A binder to this site on the curli assembly protein CsgE has to satisfy several kinds of chemistry at once. An alanine-rich helix offers a shallow, nonpolar surface, a neighbouring strand presents both bulky side chains and polar backbone groups, and charged residues lie around them. The binder here is a nanobody, which meets the site with its three CDR loops and part of its framework.

Target sequence: MKSFPMIASLRKSSSKVIPFAKAAYLAAVAAATQIAISSIPEEGVVLWSCRVGSDRRYYYQYQVRLYPDQQYRIVSRHSSGHENSSDEAYTFLVDAILEALLQRRDYYQAEADDREAALDAYYADLAMQV

Starting nanobody: EVQLVESGGGLVQPGGSLRLSCAASGGDSSSLIMGWFRQAPGKEREFVAAIYSFTGTAAYADSVKGRFTISADNSKNTAYLQMNSLKPEDTAVYYCAKGDGFSVDDWGQGTLVTVSS

Computed backbone of the complex, before any changes:
């Protein structure tokens, strides 16, 4: 079970983050109960998305879409319009949202690791707190 | 680039009401959650309310439950905050926010609400 401690950590976030996260959680449940199967197009319905990347021009959206097979999938959409669908399907919307958030966290962690490595090479003795 | 414009702030007596509006324009439509934060002088910005525009599902800070109502008009890309039974403690700059529910992608410029007799 990767990400279990991180999910718990996300739920213990500051009051500014936790209430906003609660809204997304409640919205995910409500959205799942309101969509008729006959209205779901082949390309899916986007129920949730987030911006990924620090550049205003060149960024990704991680979208959680509901498909006619009643499964949720994560689609990575680049600002240029290119899309890539995840192979993994989810039965529950909240699980797909949490996975998308973990993927975003991993994206920014990789950027931070790259930046930290560059600083280490420049200064030779960088000291950072966790 | 998304732009958020708040309006409706002002001076009101305790017990009074105000309605704030937040119109979103520009950018992509990736963020489906709009909300309000507020910041009183010398304090940290705090969450007030949020709405998922797709379903109208809303969440509130405990301090405003029962007094404030958030709503959305999807045809106008606008969220509204109806503030009733206002108290001096509600005095703050109110900021519209748009994001994914876990982080805020875009902030408005803020609108001042002053509750004073």
């Amino acid at each position: 079970m990767k990400s279990f401690p991180m999910i718990a950590s996300l739920r213990k976030s500051s009051s500014k983050v936790i209430p906003f996260a609660k809204a997304a959680y409640l919205a995910a449940v409500a959205a799942a109960t309101q969509i008729a199967i006959s209205s779901i197009p082949e390309e899916g319905v986007v129920l949730w998305s987030c911006r990924v990347g620090s550049d205003r021009r060149y960024y990704y959206q991680y979208q959680v879409r509901l498909y006619p097979d009643q499964q949720y999938r994560i689609v990575s959409r680049h600002s240029s319009g290119h899309e890539n669908s995840s192979d993994e399907a989810y039965t529950f919307l909240v699980d797909a949202i949490l996975e998308a958030l973990l993927q975003r966290r991993d994206y920014y962690q990789a950027e931070a690791d790259d930046r930290e490595a560059a600083l280490d090479a420049y200064y030779a003795d960088l000291a950072m707190q966790v | 680039e998304v732009q958020l414009v708040e309006s409706g702030g002002g001076l009101v007596q305790p017990g009074g009401s105000l309605r704030l509006s937040c119109a979103a324009s520009g950018g992509d439509s990736s963020s489906l959650i709009m909300g309000w934060f507020r910041q009183a002088p010398g304090k940290e910005r705090e969450f007030v309310a949020a709405i998922y525009s797709f379903t109208g599902t809303a969440a509130y800070a405990d301090s405003v439950k029962g007094r404030f109502t958030i709503s959305a008009d999807n045809s106008k890309n606008t969220a509204y905050l109806q503030m009733n039974s206002l108290k001096p403690e509600d005095t703050a700059v109110y900021y519209c926010a748009k994001g994914d529910g876990f982080s805020v992608d875009d902030w408005g410029q803020g609108t001042l609400v002053t509750v004073s007799s």

Residues are numbered sequentially along each chain, without an antibody numbering scheme. Every structure described, like every gain, loss or lack of change, comes from computation and has not been measured. Each round mutates the best design so far.

## Round 1: L32I + F102W

In CDR1, L32 rests on target L47, while F102 in CDR3 lies against target A21, W48, I97 and L101. The predicted effect of the pair is neutral, and the starting design stays. In a shifted pose, I32 meets target W48 and S49, and W102 keeps only A21 and L101, so the larger ring appears to find no extra surface.

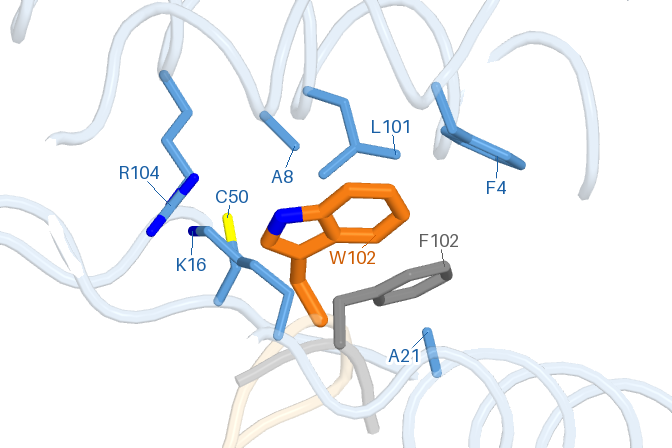
F102W near target A21, L101 and R104, with the old side chain gray, the new one orange and target residues blue. Each close-up shows one of several predicted models, with close polar atoms joined by dashes; the discussion ignores those that don't recur across predictions.

## Round 2: F102Y + D105H

Binder F102 occupies the nonpolar patch around target W48 and L101, and D105, also in CDR3, touches target R51. Predicted affinity increases, and both mutations are carried forward. The pose shifts: Y102 contacts target C50, L101 and R104 and hydrogen-bonds to R104, while H105 remains on R51. Tyrosine plausibly suits this boundary between nonpolar and charged surface, although the two mutations cannot be separated here.

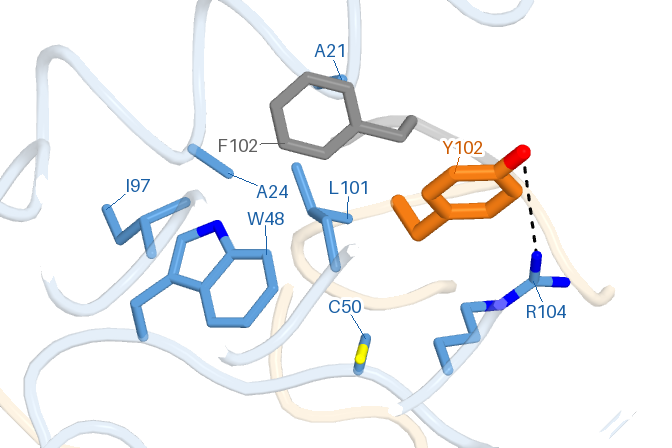
F102Y among target W48, C50, L101 and R104.

## Round 3: S30E

S30 in CDR1 hydrogen-bonds to target R51 and touches Y59 and Q61. The variant ranks about the same and is not kept. E30 retains Y59 and a backbone hydrogen bond to Q61 but loses R51; a nearby arginine does not guarantee a salt bridge.

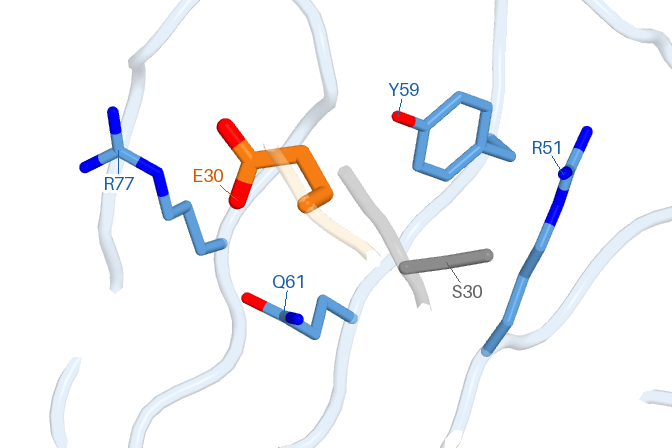
S30E beside target R51, Y59 and Q61.

## Round 4: Y52H + G99R

Y52 in CDR2 lies against target A27 and L47, and G99 in CDR3 just grazes target F20. By the model, this variant is far less likely to bind, and it is discarded. No reliable pose emerges. Arginine may be too large and charged for the space beside F20, though histidine could also weaken the nonpolar contact.

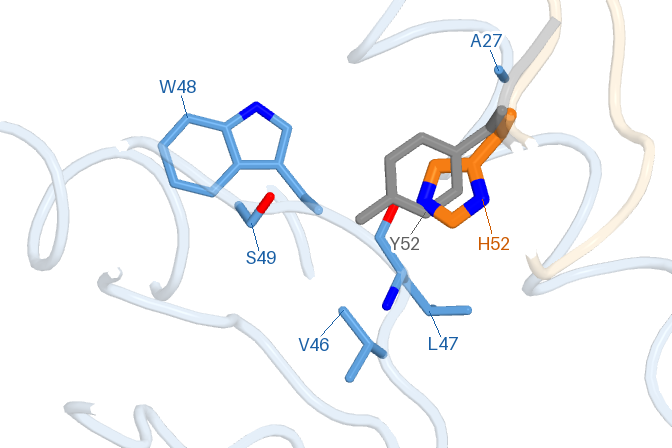
Y52H near target A27 and L47, with the variant laid onto the earlier pose.

## Round 5: Y102D + D106R

Binder Y102 engages target C50, L101 and R104, and D106 in CDR3 forms a salt bridge with target R56. The predicted effect is negative, so neither mutation stays. The model cannot place the variant with confidence. Losing the ring and turning an attractive charge pair into a repulsive one are both plausible costs.

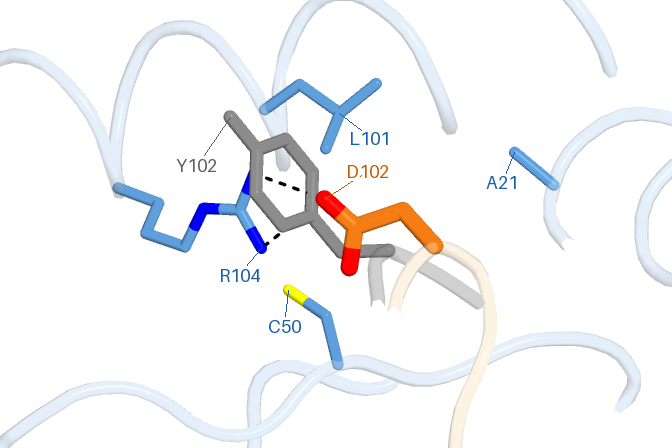
Y102D with target C50, L101 and R104.

## Round 6: T55L + G101F

T55 in CDR2 touches target A31, and G101 in CDR3 hydrogen-bonds to target S49, backbone to backbone. The variant ranks far worse and is dropped. Its pose is uncertain, but a phenyl ring could well obstruct the close approach of the two backbones. A cost from T55L cannot be excluded.

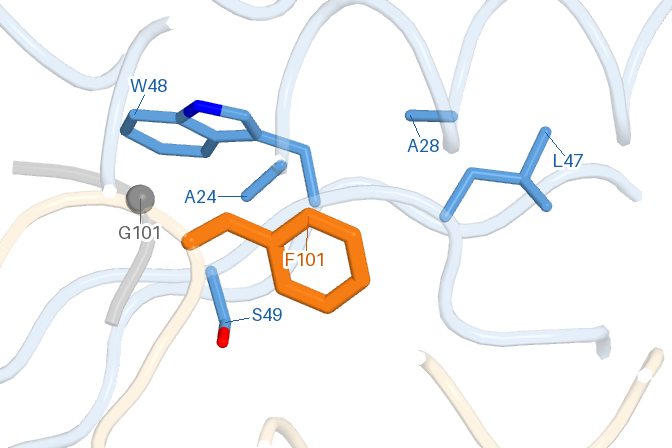
G101F near target A24, W48 and S49.

## Round 7: F54D

F54 in CDR2 leans on target V46. Predicted affinity is essentially unchanged, and phenylalanine is retained. D54 makes no lasting contact with the target, which suggests that the ring contributes little in this design.

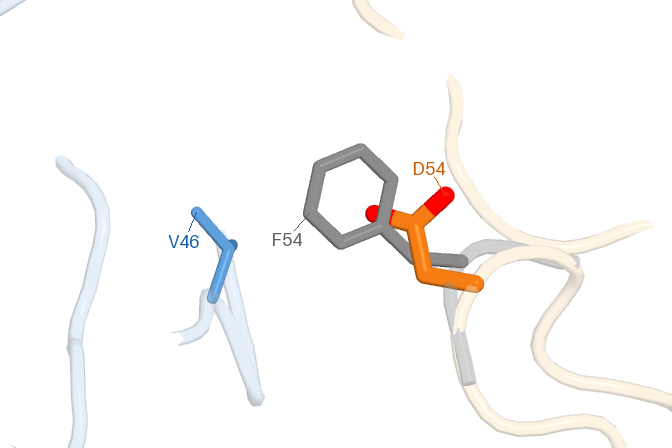
F54D beside target V46.

## Round 8: H105L

Binder H105 lies against target R51. The mutation leaves the ranking about level and is not adopted. L105 touches the same arginine, while in CDR1, D28 gains a hydrogen bond to target Y59 and S29 loses one to Q61. The R51 contact apparently does not need histidine's polar ring.

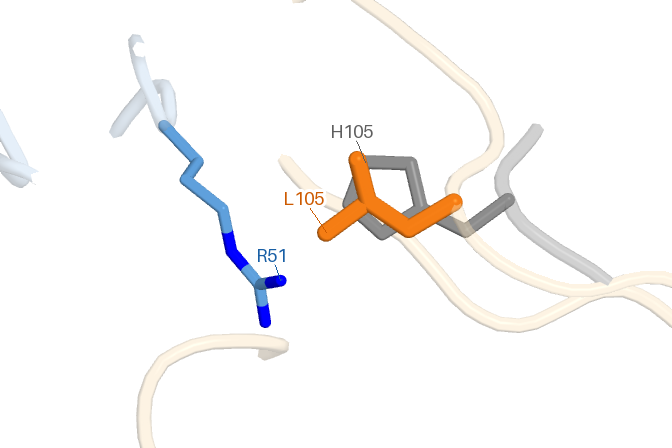
H105L beside target R51.

## Round 9: G99D + Y102F

Binder G99 makes only glancing contact with target F20, and Y102 packs against and hydrogen-bonds to target R104. This variant is predicted to bind far worse and is set aside. It has no dependable pose. Because the starting design accommodates F102, suspicion falls mainly on G99D, which, like G99R, puts a charge beside an aromatic ring.

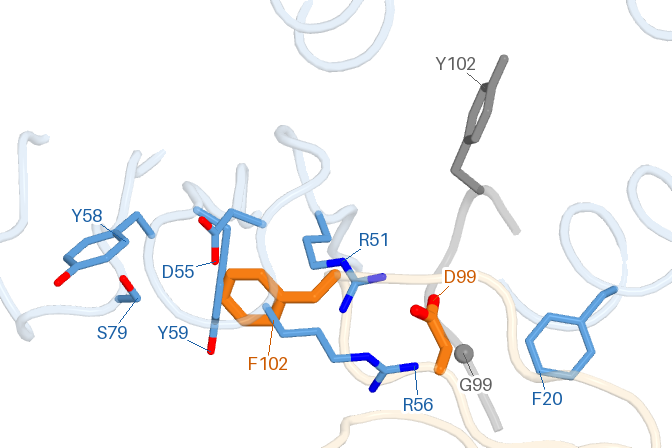
G99D + Y102F laid onto the earlier pose, with target F20, R51 and R56 among the residues drawn.

## Round 10: G101A + V104Y

Binder G101 pairs with the backbone of target S49, and V104 in CDR3 sits on target F20. Predicted affinity decreases sharply, and the best design so far stands. With no trustworthy pose, the cause is open: tyrosine may crowd F20, or alanine may disturb the loop.

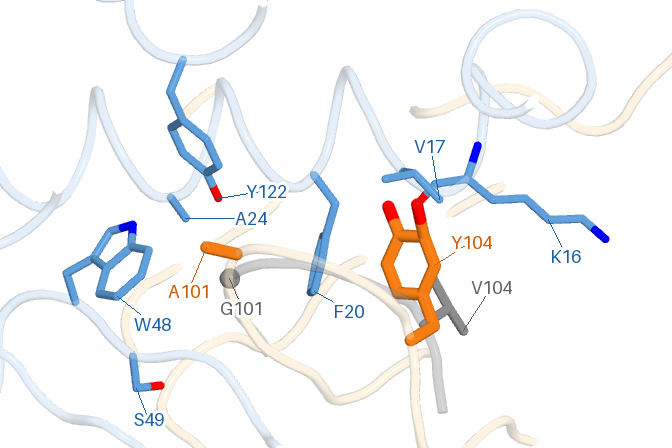
G101A + V104Y near target F20, W48 and S49.

## Round 11: G101S

Binder G101, the backbone partner of target S49, now changes alone. The predicted effect is neutral, and glycine stays. S101 preserves the pairing, adds a hydrogen bond to the S49 backbone and touches target W48. A small side chain therefore seems to fit, making V104Y the likelier source of the loss in round 10.

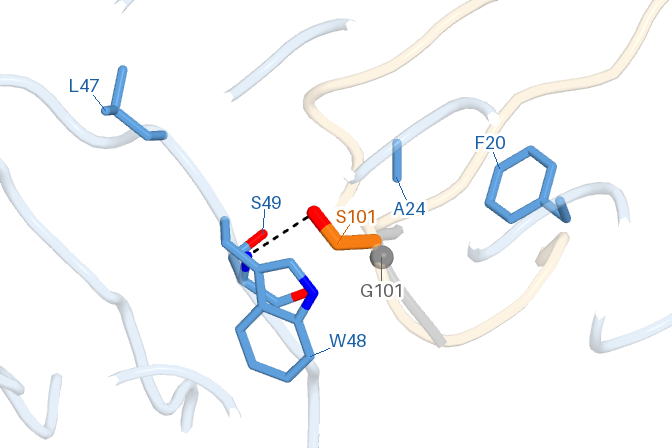
G101S against target W48 and S49.

## Round 12: Y102L + H105D

Binder Y102 contacts target C50, L101 and R104, and H105 rests on target R51. The pair ranks worse and is rejected. L102 keeps the packing and adds target W48 but cannot hydrogen-bond to R104. D105 scarcely reaches R51, and binder D106 loses its salt bridge to target R56. Nonpolar packing may be a poor substitute for these interactions, though either mutation could be responsible.

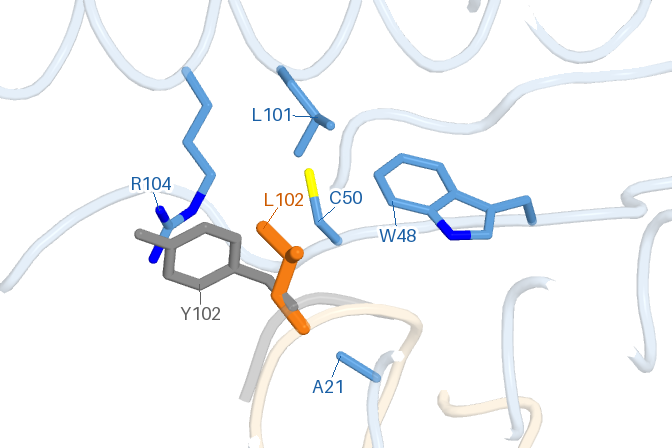
Y102L among target W48, C50, L101 and R104.

## Round 13: G101F + Y102F

These adjacent binder residues hydrogen-bond to target S49 and R104, respectively. The predicted effect is strongly negative, and neither mutation is kept. The model finds no convincing placement. G101F has now accompanied a large loss with two different partners, which supports the inference that position 101 has room for serine but not for a ring.

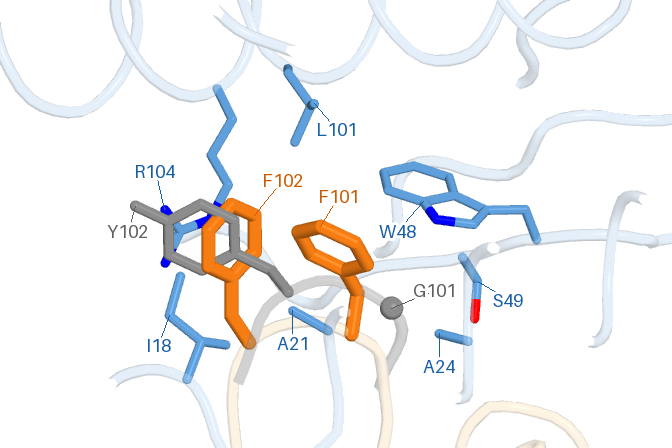
G101F + Y102F near target W48, S49, L101 and R104.

## Round 14: G35V + A59V

G35 in CDR1 has no persistent target contact, and A59 in CDR2 touches target A23. The variant is predicted to bind better and becomes the best design so far. V35 reaches target F20 and A23, and V59 meets L26 and A27; binder L32 also gains target W48. The valines probably fill space against the helix, whose alanines leave room, but their separate contributions are unknown.

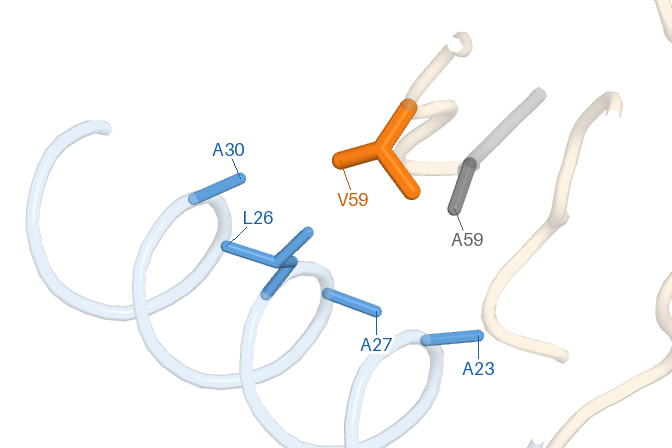
A59V facing target A23, L26, A27 and A30.

## Round 15: V35Y + A97V

Binder V35 touches target F20 and A23, and A97 in CDR3 also contacts F20. Predicted affinity decreases greatly, so both mutations are discarded. Both new side chains still reach F20, but the pose shifts, Y35 trades A23 for A24, and CDR1 loses hydrogen bonds to target Y59 and R51 along with its W48 contact. The added bulk probably overfills the space around F20.

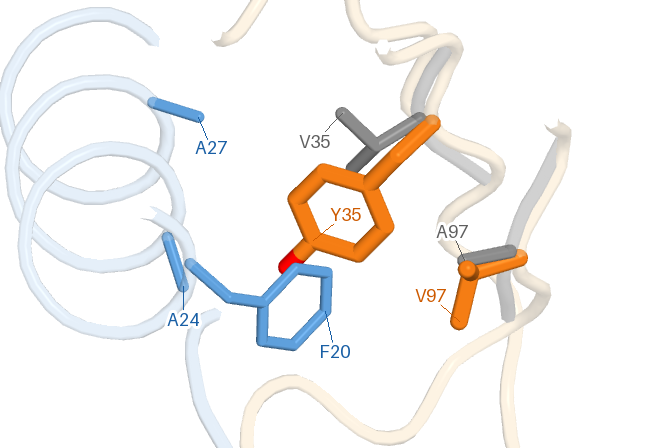
V35Y + A97V near target F20, A24 and A27, with the old binder laid onto the new pose.

## Round 16: Y52L

Binder Y52 now touches target A31 and L47 and hydrogen-bonds to the backbone of V46 and L47. The variant ranks better, and the mutation is kept. L52 retains only the packing on L47, binder F54 gains target V46, and CDR1 gives up some contacts with target R51 and Y59. Leucine may fit more easily between helix and strand, but the contacts alone do not explain the gain.

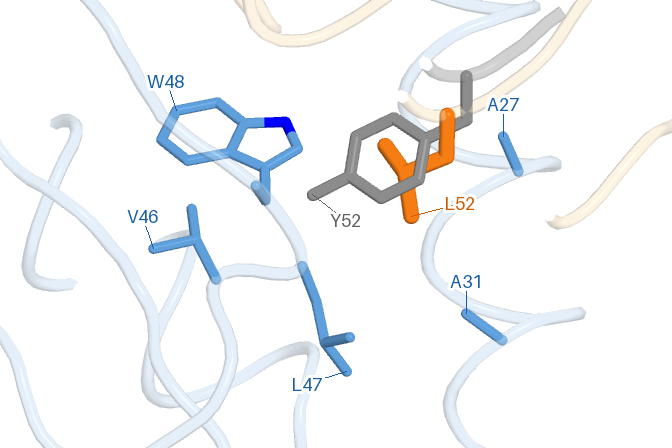
Y52L among target A27, A31, V46 and L47.

## The resulting design

The best design overall carries G35V + Y52L + A59V + F102Y + D105H. It ranks far better than the starting nanobody, and its interface is predicted with confidence.

Final sequence: EVQLVESGGGLVQPGGSLRLSCAASGGDSSSLIMVWFRQAPGKEREFVAAILSFTGTAVYADSVKGRFTISADNSKNTAYLQMNSLKPEDTAVYYCAKGDGYSVHDWGQGTLVTVSS

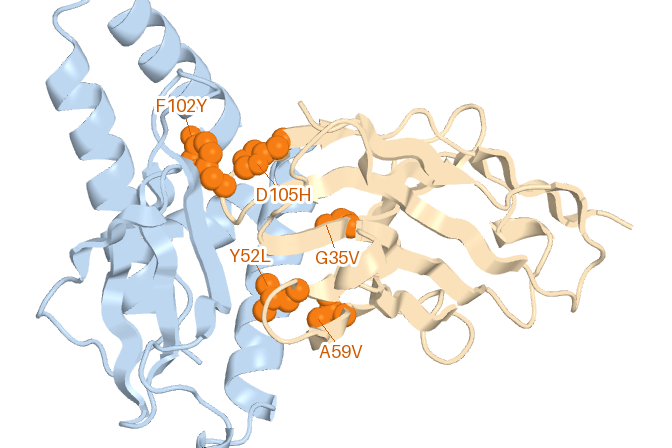
The whole final complex, with the target pale blue, the binder pale orange and the side chains that differ from the start as orange spheres.

The predictions favor a binder that covers the target helix with modestly sized nonpolar side chains. Binder I33, V35, A97 and V104 gather around target F20 together with framework F37, and V59 extends the contact to A27. Along the target strand, leucine is preferred to tyrosine at binder position 52, and position 101 suits glycine or serine, both of which allow backbone pairing with target S49. At binder position 102, the favored designs carry tyrosine, which both packs on target L101 and hydrogen-bonds to R104. Binder positions 30, 54 and 105 appear more permissive, each tolerating the one substitution tried there alone.

The changes to avoid are inferred from paired mutations and are therefore less certain. The predictions argue against charge at binder position 99, a ring at 101, aspartate or leucine at 102, charge reversal at 106, and side chains as large as tyrosine at 35 or 104, where the space around target F20 seems to reward a close fit and penalize excess bulk.